Researcher: The target is dihydrofolate reductase from Gammaproteobacteria: MSIALIYARSRNYCIGVDGDLPWRLPAEFAFFKQTTLGSAVIMGRKSYEDHNSELPDRLNIVVTRQPDYTPVPGVRVADSLVAALALARDQGKPVFVIGGVGLFREAMPLADTVFETIVEADIEGDTFVDAFDFSGWGSERVLQHDVDAKHRYAFTAYRHSRPTSHSSKSR

The starting nanobody, numbered sequentially along its chain, is: QVQLQESGGGLVQPGGSLRLSCAASGSSIRFYRMGWYRQAPGKQRELVAAISRSGSTRYADSVKGRFTISRDNAKNTVYLQMNSLKPEDTAVYYCTARKTYEMEEYWGQGTQVTVSS

The predicted pose of the binder on its target:
Amino acid sequence: MSIALIYARSRNYCIGVDGDLPWRLPAEFAFFKQTTLGSAVIMGRKSYEDHNSELPDRLNIVVTRQPDYTPVPGVRVADSLVAALALARDQGKPVFVIGGVGLFREAMPLADTVFETIVEADIEGDTFVDAFDFSGWGSERVLQHDVDAKHRYAFTAYRHSRPTSHSSKSR
Amino acid sequence: QVQLQESGGGLVQPGGSLRLSCAASGSSIRFYRMGWYRQAPGKQRELVAAISRSGSTRYADSVKGRFTISRDNAKNTVYLQMNSLKPEDTAVYYCTARKTYEMEEYWGQGTQVTVSS
Repeated sequence: MSIALIYARSRNYCIGVDGDLPWRLPAEFAFFKQTTLGSAVIMGRKSYEDHNSELPDRLNIVVTRQPDYTPVPGVRVADSLVAALALARDQGKPVFVIGGVGLFREAMPLADTVFETIVEADIEGDTFVDAFDFSGWGSERVLQHDVDAKHRYAFTAYRHSRPTSHSSKSR
Repeated sequence: QVQLQESGGGLVQPGGSLRLSCAASGSSIRFYRMGWYRQAPGKQRELVAAISRSGSTRYADSVKGRFTISRDNAKNTVYLQMNSLKPEDTAVYYCTARKTYEMEEYWGQGTQVTVSS
């Protein structure tokens, strides 16, 4: 079972303002959708409630310790990241952790891949992702998009792959 | 798909108050981030207020402290309470609905607010 993080951040690591994205970038949204389609998407309660909804064609899992939490129909609940990962495994789904900040931080040690979009902007916002250290990871640019009529900011999406002590043996 | 209908606009004197309502049909607003935009004659449409599914709010600087957005998911309705109205608040006000991970936005037809003595 693969475990990935996916996020888009500004140059100054902003990922949100007032419970919303700081931008509207159609090509970045399309990349997010294409990359996560058919997977399990795992999110914290605040992210689910503030700026994420049930994402179609994906197994949606909300992590919360609140008892009897009742999201919209079709959304699953787990009381921990470990429980959410077990649920995704039982359903045979690869995992994307899609936010928020606390869940990114908790999942980072477990992730084999990070999809990081860097939006070429400095944003005054209120929600920031950690500056994770990808030293020693394999990094690949998977999408680049310039400013155009529908995109106020340029962006570049990267796939960072964790080196493992065992991966060279099998392939 | 959600359909939105605004009401509660009208003529009001400076310093007065109005409450706008946005009735939704076709879908529950509990799935959406809701908002109010306005457009004055000859100006670009601007965000006035937004409210997330969890109730987090955002306001344009020009209306902070005077306007309050709220939602009632049970009535499938969003409100904009407008106090201390000024002539520069004169505009057509539009209700909007969107989801963070969808590019489509749904808009009402608008309601006119006129602030004049």

Modeller: All structures and outcomes here are computational predictions rather than measurements.

Researcher: What does R33L/S54N, in CDR1 and CDR2, do?

Modeller: The starting nanobody has no reliable placement on the target, so neither old residue has known partners. The mutant ranks lower. It is also unplaced, leaving no contacts to explain why.

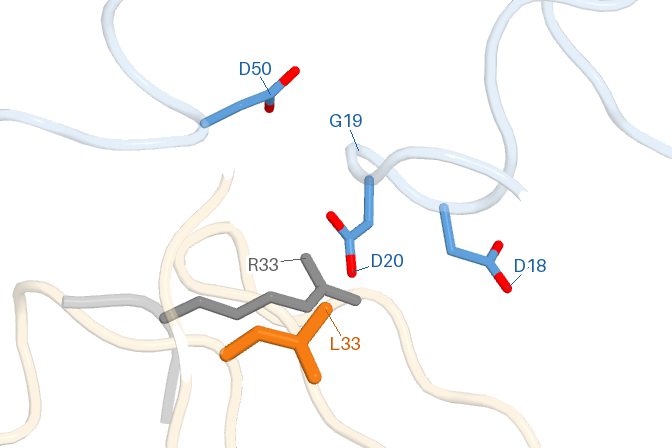
R33L near target Asp18, Gly19, Asp20 and Asp50, with the old side chain gray, the new one orange and target residues blue. The close-ups each come from a single predicted structure, whose polar contacts are dashed; the discussion ignores those that don't recur across predictions.

Researcher: And R98T/Y101D, both in CDR3?

Modeller: Arg98 and Tyr101 have no assignable contacts. This pair ranks below the parent sequence. It makes the loop more negative, but the binding geometry remains unresolved.

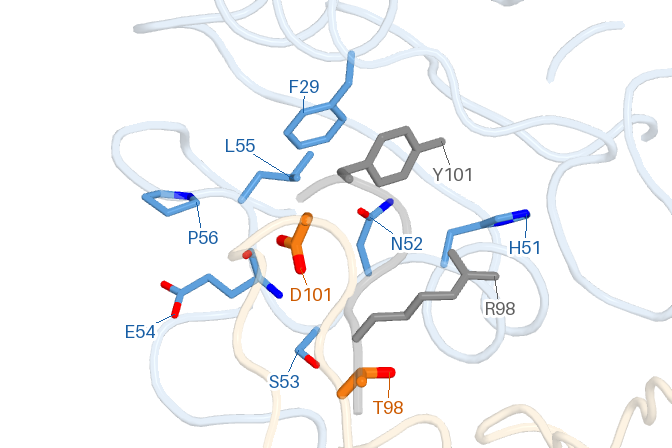
R98T/Y101D with target Phe29, His51, Asn52 and Glu54.

Researcher: What about R58E/Y101L?

Modeller: The partners of Arg58 in CDR2 are as uncertain as those of Tyr101. Reversing one's charge and removing the other's ring lowers the rank, with no dependable pose to interpret.

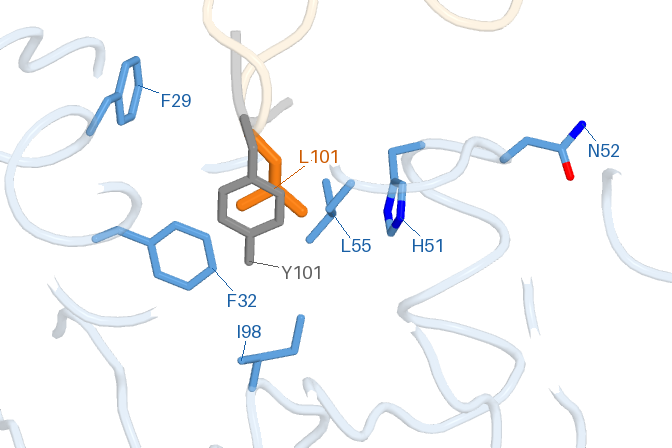
Y101L with target Phe29, Phe32, His51 and Leu55.

Researcher: How does R58K/E104L fare?

Modeller: Neither Arg58 nor CDR3's Glu104 has a defined contact. The mutant ranks about level and still lacks a settled position, so the starting design remains the parent sequence.

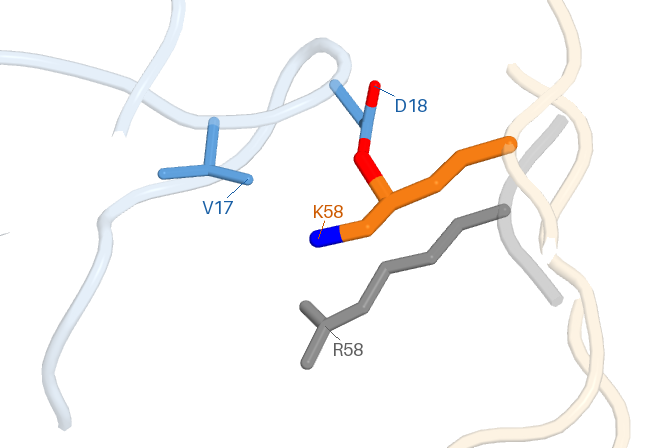
R58K beside target Val17 and Asp18.

Researcher: What happens with R98E/E105Q in CDR3?

Modeller: Again, the old residues have no established partners. The mutant ranks far higher and becomes the parent sequence. A credible pose appears, with Glu98 forming a salt bridge to target Arg24, while Gln105 makes no lasting contact. Swapping possible repulsion for attraction may help, but the two replacements cannot be credited separately.

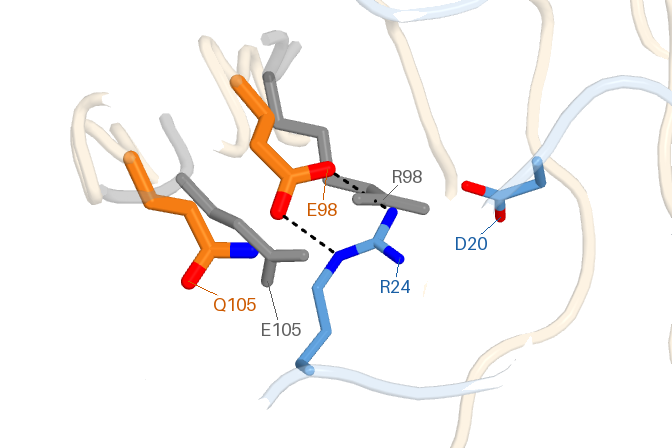
R98E/E105Q with target Asp20 and Arg24.

Researcher: What does R53A do in CDR2?

Modeller: Arg53 lies against target Tyr48 and hydrogen-bonds to its backbone. Alanine ranks higher and is carried forward. Ala53 rests against target Glu49, the two sharing a backbone hydrogen bond, and binder Phe31 gains contact with target Tyr48 and Pro71. The shorter side chain probably makes room for both loops to approach.

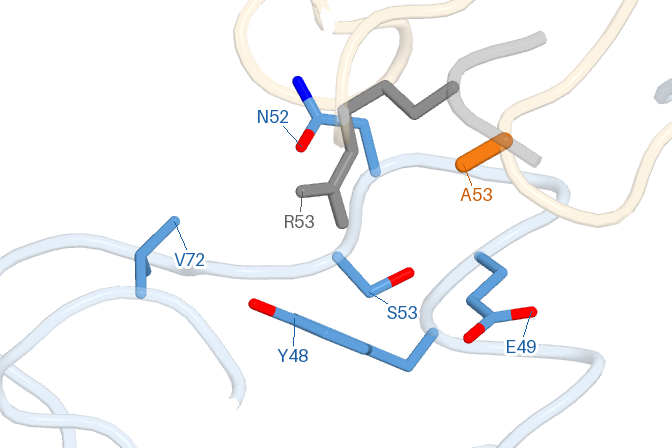
R53A among target Tyr48, Glu49, Asn52 and Val72.

Researcher: And F31G/M103D?

Modeller: Phe31 in CDR1 sits against target Tyr48, Glu49, Pro71 and Val72, while Met103 in CDR3 covers target Pro26 and Phe29. The rank falls a long way. In a shifted pose, Gly31 makes a backbone hydrogen bond to target Ser53, and Asp103 a salt bridge to target Arg24. Binder Arg33 loses its bond to the target Gly19 backbone. The new polar links apparently cannot make up for two lost hydrophobic side chains.

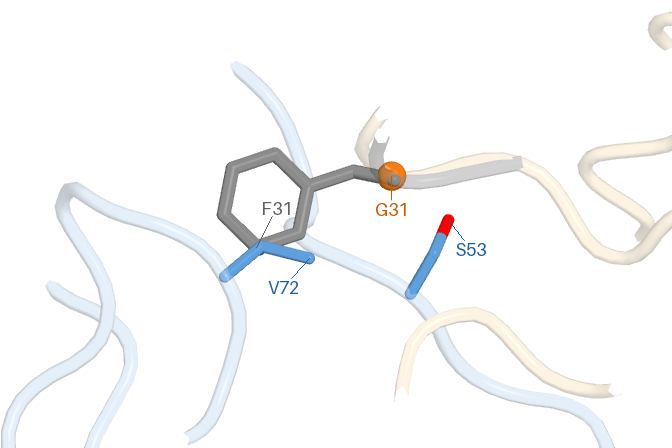
F31G with target Ser53 and Val72, the old binder laid onto the new pose.

Researcher: What about S56I/T100G?

Modeller: Ser56 in CDR2 hydrogen-bonds to target Lys46 and Asp50, and Thr100 in CDR3 touches target Arg24 and Phe29. This mutant ranks far lower, and its placement becomes unreliable. Isoleucine has no hydroxyl for those bonds and glycine may loosen CDR3, so either could be responsible.

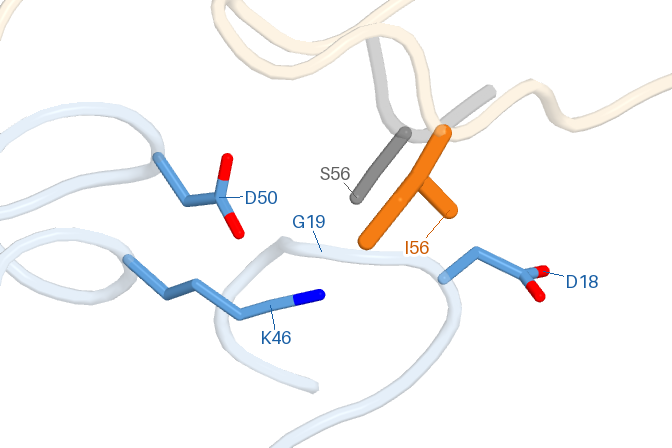
S56I near target Asp18, Gly19, Lys46 and Asp50.

Researcher: How does F31L/M103V compare?

Modeller: Phe31 still meets the target's Tyr48, Glu49, Pro71 and Val72, and Met103 its Pro26 and Phe29. The pair ranks well below the parent sequence, a large drop. Leu31 reaches only target Ser53 and Val72. Val103 touches target Phe29 and Ala30 and makes a backbone hydrogen bond to target Arg24. Despite some new CDR3 contacts, binder Arg33 and Ser52 lose hydrogen bonds. Shape and reach seem to matter beyond hydrophobicity, at one or both positions.

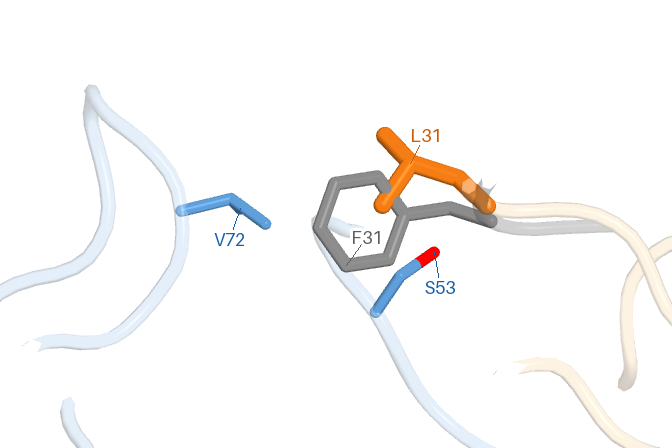
F31L with target Ser53 and Val72, the old binder laid onto the new pose.

Researcher: What comes of R30Q/A53R?

Modeller: Arg30 in CDR1 hydrogen-bonds to the backbone of target Thr70, and Ala53 lies against target Glu49, bonded backbone to backbone. The result is a lower rank. Gln30 finds no stable partner, Arg53 returns to target Tyr48, and binder Phe31 loses target Tyr48 and Pro71. That reverses the gains of R53A, fitting the idea that arginine crowds this spot, though Gln30 may contribute.

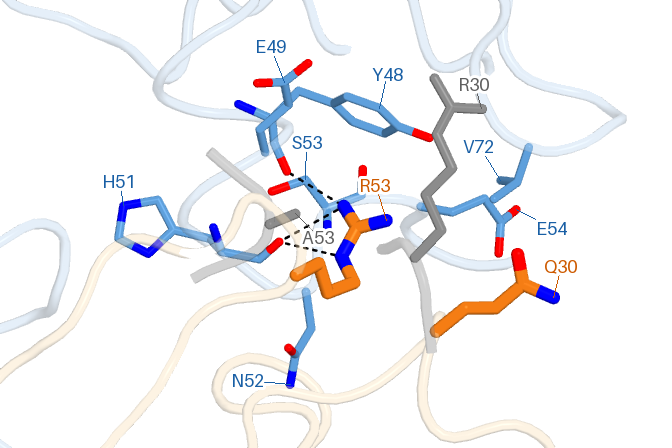
R30Q/A53R with target Tyr48, Glu49, Ser53 and Val72.

Researcher: And S56N alone?

Modeller: Ser56 holds its hydrogen bonds to target Lys46 and Asp50. With asparagine, the design ranks far lower. Asn56 makes neither bond and leans on target Asp18 instead. Binder Ser54 loses touch with target Glu49, and binder Arg58 loses its bond to the target Leu21 backbone. As asparagine is polar too, this pose probably needs serine's small size, which also fits the isoleucine mutant.

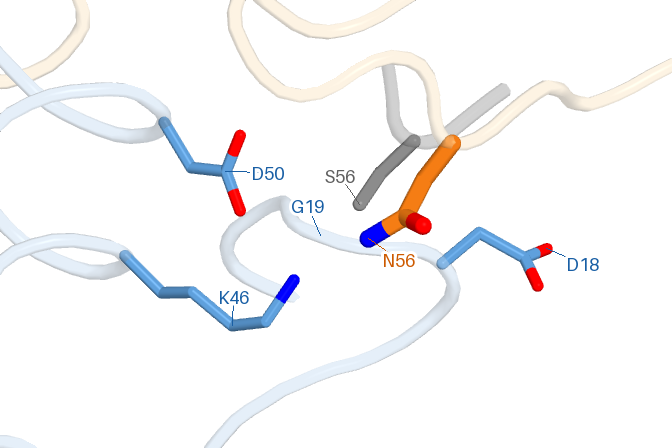
S56N near target Asp18, Gly19, Lys46 and Asp50.

Researcher: What does R58K do by itself?

Modeller: Arg58 lies along target Asp18 and Asp20, forms a salt bridge with the latter and hydrogen-bonds to the target Leu21 backbone. Lysine ranks lower. It keeps everything but the backbone bond, suggesting that arginine's broad guanidinium group supplies more than charge. The earlier level result with lysine involved a second replacement and no defined pose.

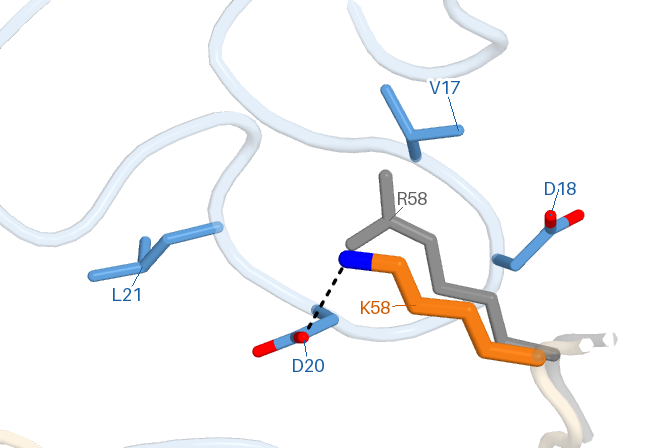
R58K with target Val17, Asp18, Asp20 and Leu21.

Researcher: What about E98R/T100S?

Modeller: Glu98 has the salt bridge to target Arg24, and Thr100 rests against target Arg24 and Phe29. The mutant ranks higher and takes over as the parent sequence. The pose shifts, and Arg98 pairs with target Asp20, although it sits near the like-charged target Arg24. Ser100 touches target Leu21 and hydrogen-bonds to target His51 and the Asp50 backbone. Binder Arg33 moves its backbone partner from target Gly19 to Asp18, while binder Phe31 loses target Pro71. The new polar network plausibly outweighs the losses, though neither replacement is isolated. Evidently Glu98 is not essential once Ser100 and Gln105 are present.

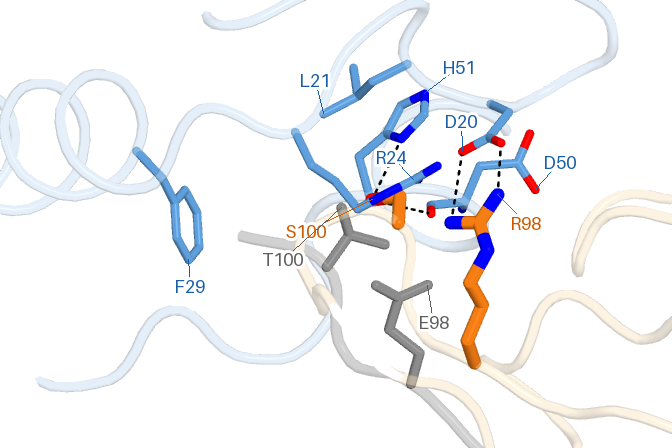
E98R/T100S with target Asp20, Leu21, Arg24, Asp50 and His51.

Researcher: And S54A/E102D?

Modeller: Ser54 touches target Lys46 and hydrogen-bonds to target Asp50 through both backbone and hydroxyl. Glu102 in CDR3 only grazes target Arg24. The rank is essentially unchanged, so the parent sequence stays. Ala54 keeps the Lys46 contact and the backbone bond, and Asp102 remains peripheral. The hydroxyl therefore looks dispensable.

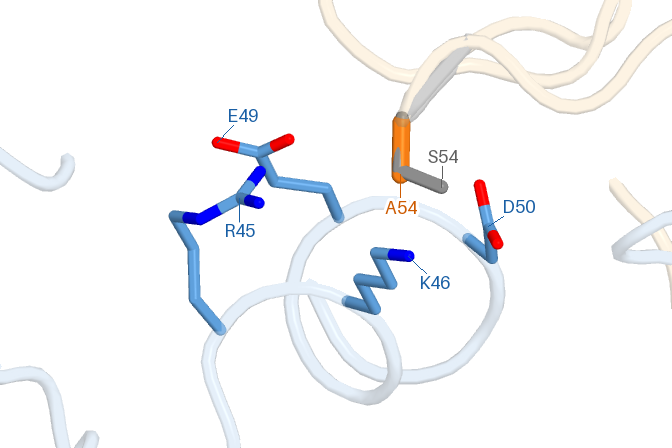
S54A beside target Arg45, Lys46, Glu49 and Asp50.

Researcher: How does R33K/S54V turn out?

Modeller: Arg33 forms a salt bridge with target Asp20 and bonds to the target Asp18 backbone, while Ser54 meets target Lys46 and Asp50. Together the replacements rank far lower. The pose moves, taking Lys33 to target Gly19, Asp50 and Asn52, and Val54 to target Glu49 and Pro71. Binder Arg58 gains a salt bridge to target Asp50, but binder Arg30 loses target Thr70, and binder Phe31 loses target Tyr48 and Glu49. Branched valine may not fit where alanine does, or lysine may fail to reproduce arginine's bonds.

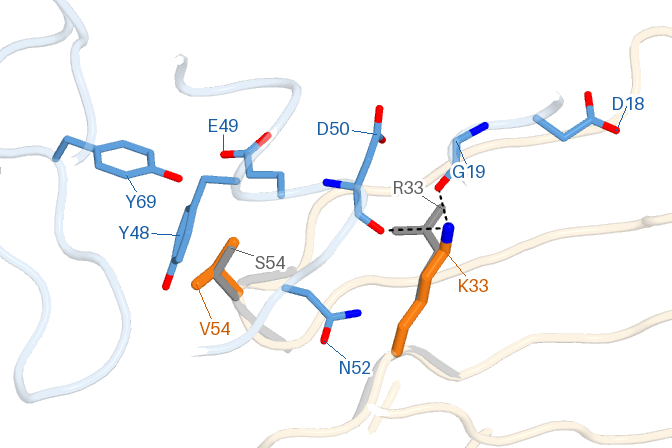
R33K/S54V with target Asp18, Gly19, Glu49, Asp50 and Asn52, the old binder laid onto the new pose.

Researcher: Which design is best overall?

Modeller: The one carrying R53A/T100S/E105Q, with position 98 back at arginine. It ranks far higher than the start and has a confidently predicted interface: QVQLQESGGGLVQPGGSLRLSCAASGSSIRFYRMGWYRQAPGKQRELVAAISASGSTRYADSVKGRFTISRDNAKNTVYLQMNSLKPEDTAVYYCTARKSYEMEQYWGQGTQVTVSS

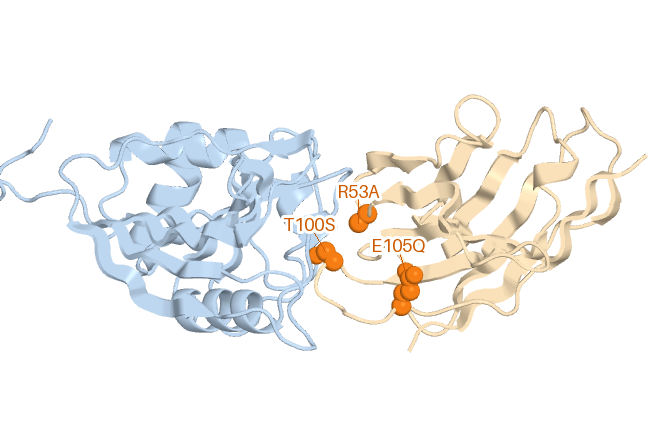
The final complex, with the target pale blue, the binder pale orange and side chains that differ from the start as orange spheres.

Researcher: What does this target want from a binder?

Modeller: The predictions favor positive side chains facing its acidic loop, with binder Arg33 and Arg98 pairing with target Asp20 and binder Arg58 against target Asp18. Binder Lys99 adds a salt bridge to target Glu54, and binder Arg30 bonds to the target Thr70 backbone.

Around target Glu49, Asp50 and His51, they favor small residues able to hydrogen-bond at close range: binder Ser52, Ala53, Ser54 or alanine, and Ser100. Serine is also preferred at binder position 56, though that evidence predates its move to target Asp18.

Large hydrophobic or aromatic side chains complete the modelled interface, with binder Phe31 against target Tyr48 and Val72, Tyr101 against target Phe29, and Met103 against target Pro26 and Arg24.

The predictions argue against bulk at binder positions 53 and 56, lysine at 58, and shrinking 31 and 103 together. Combining lysine at 33 with valine at 54 is also disfavored.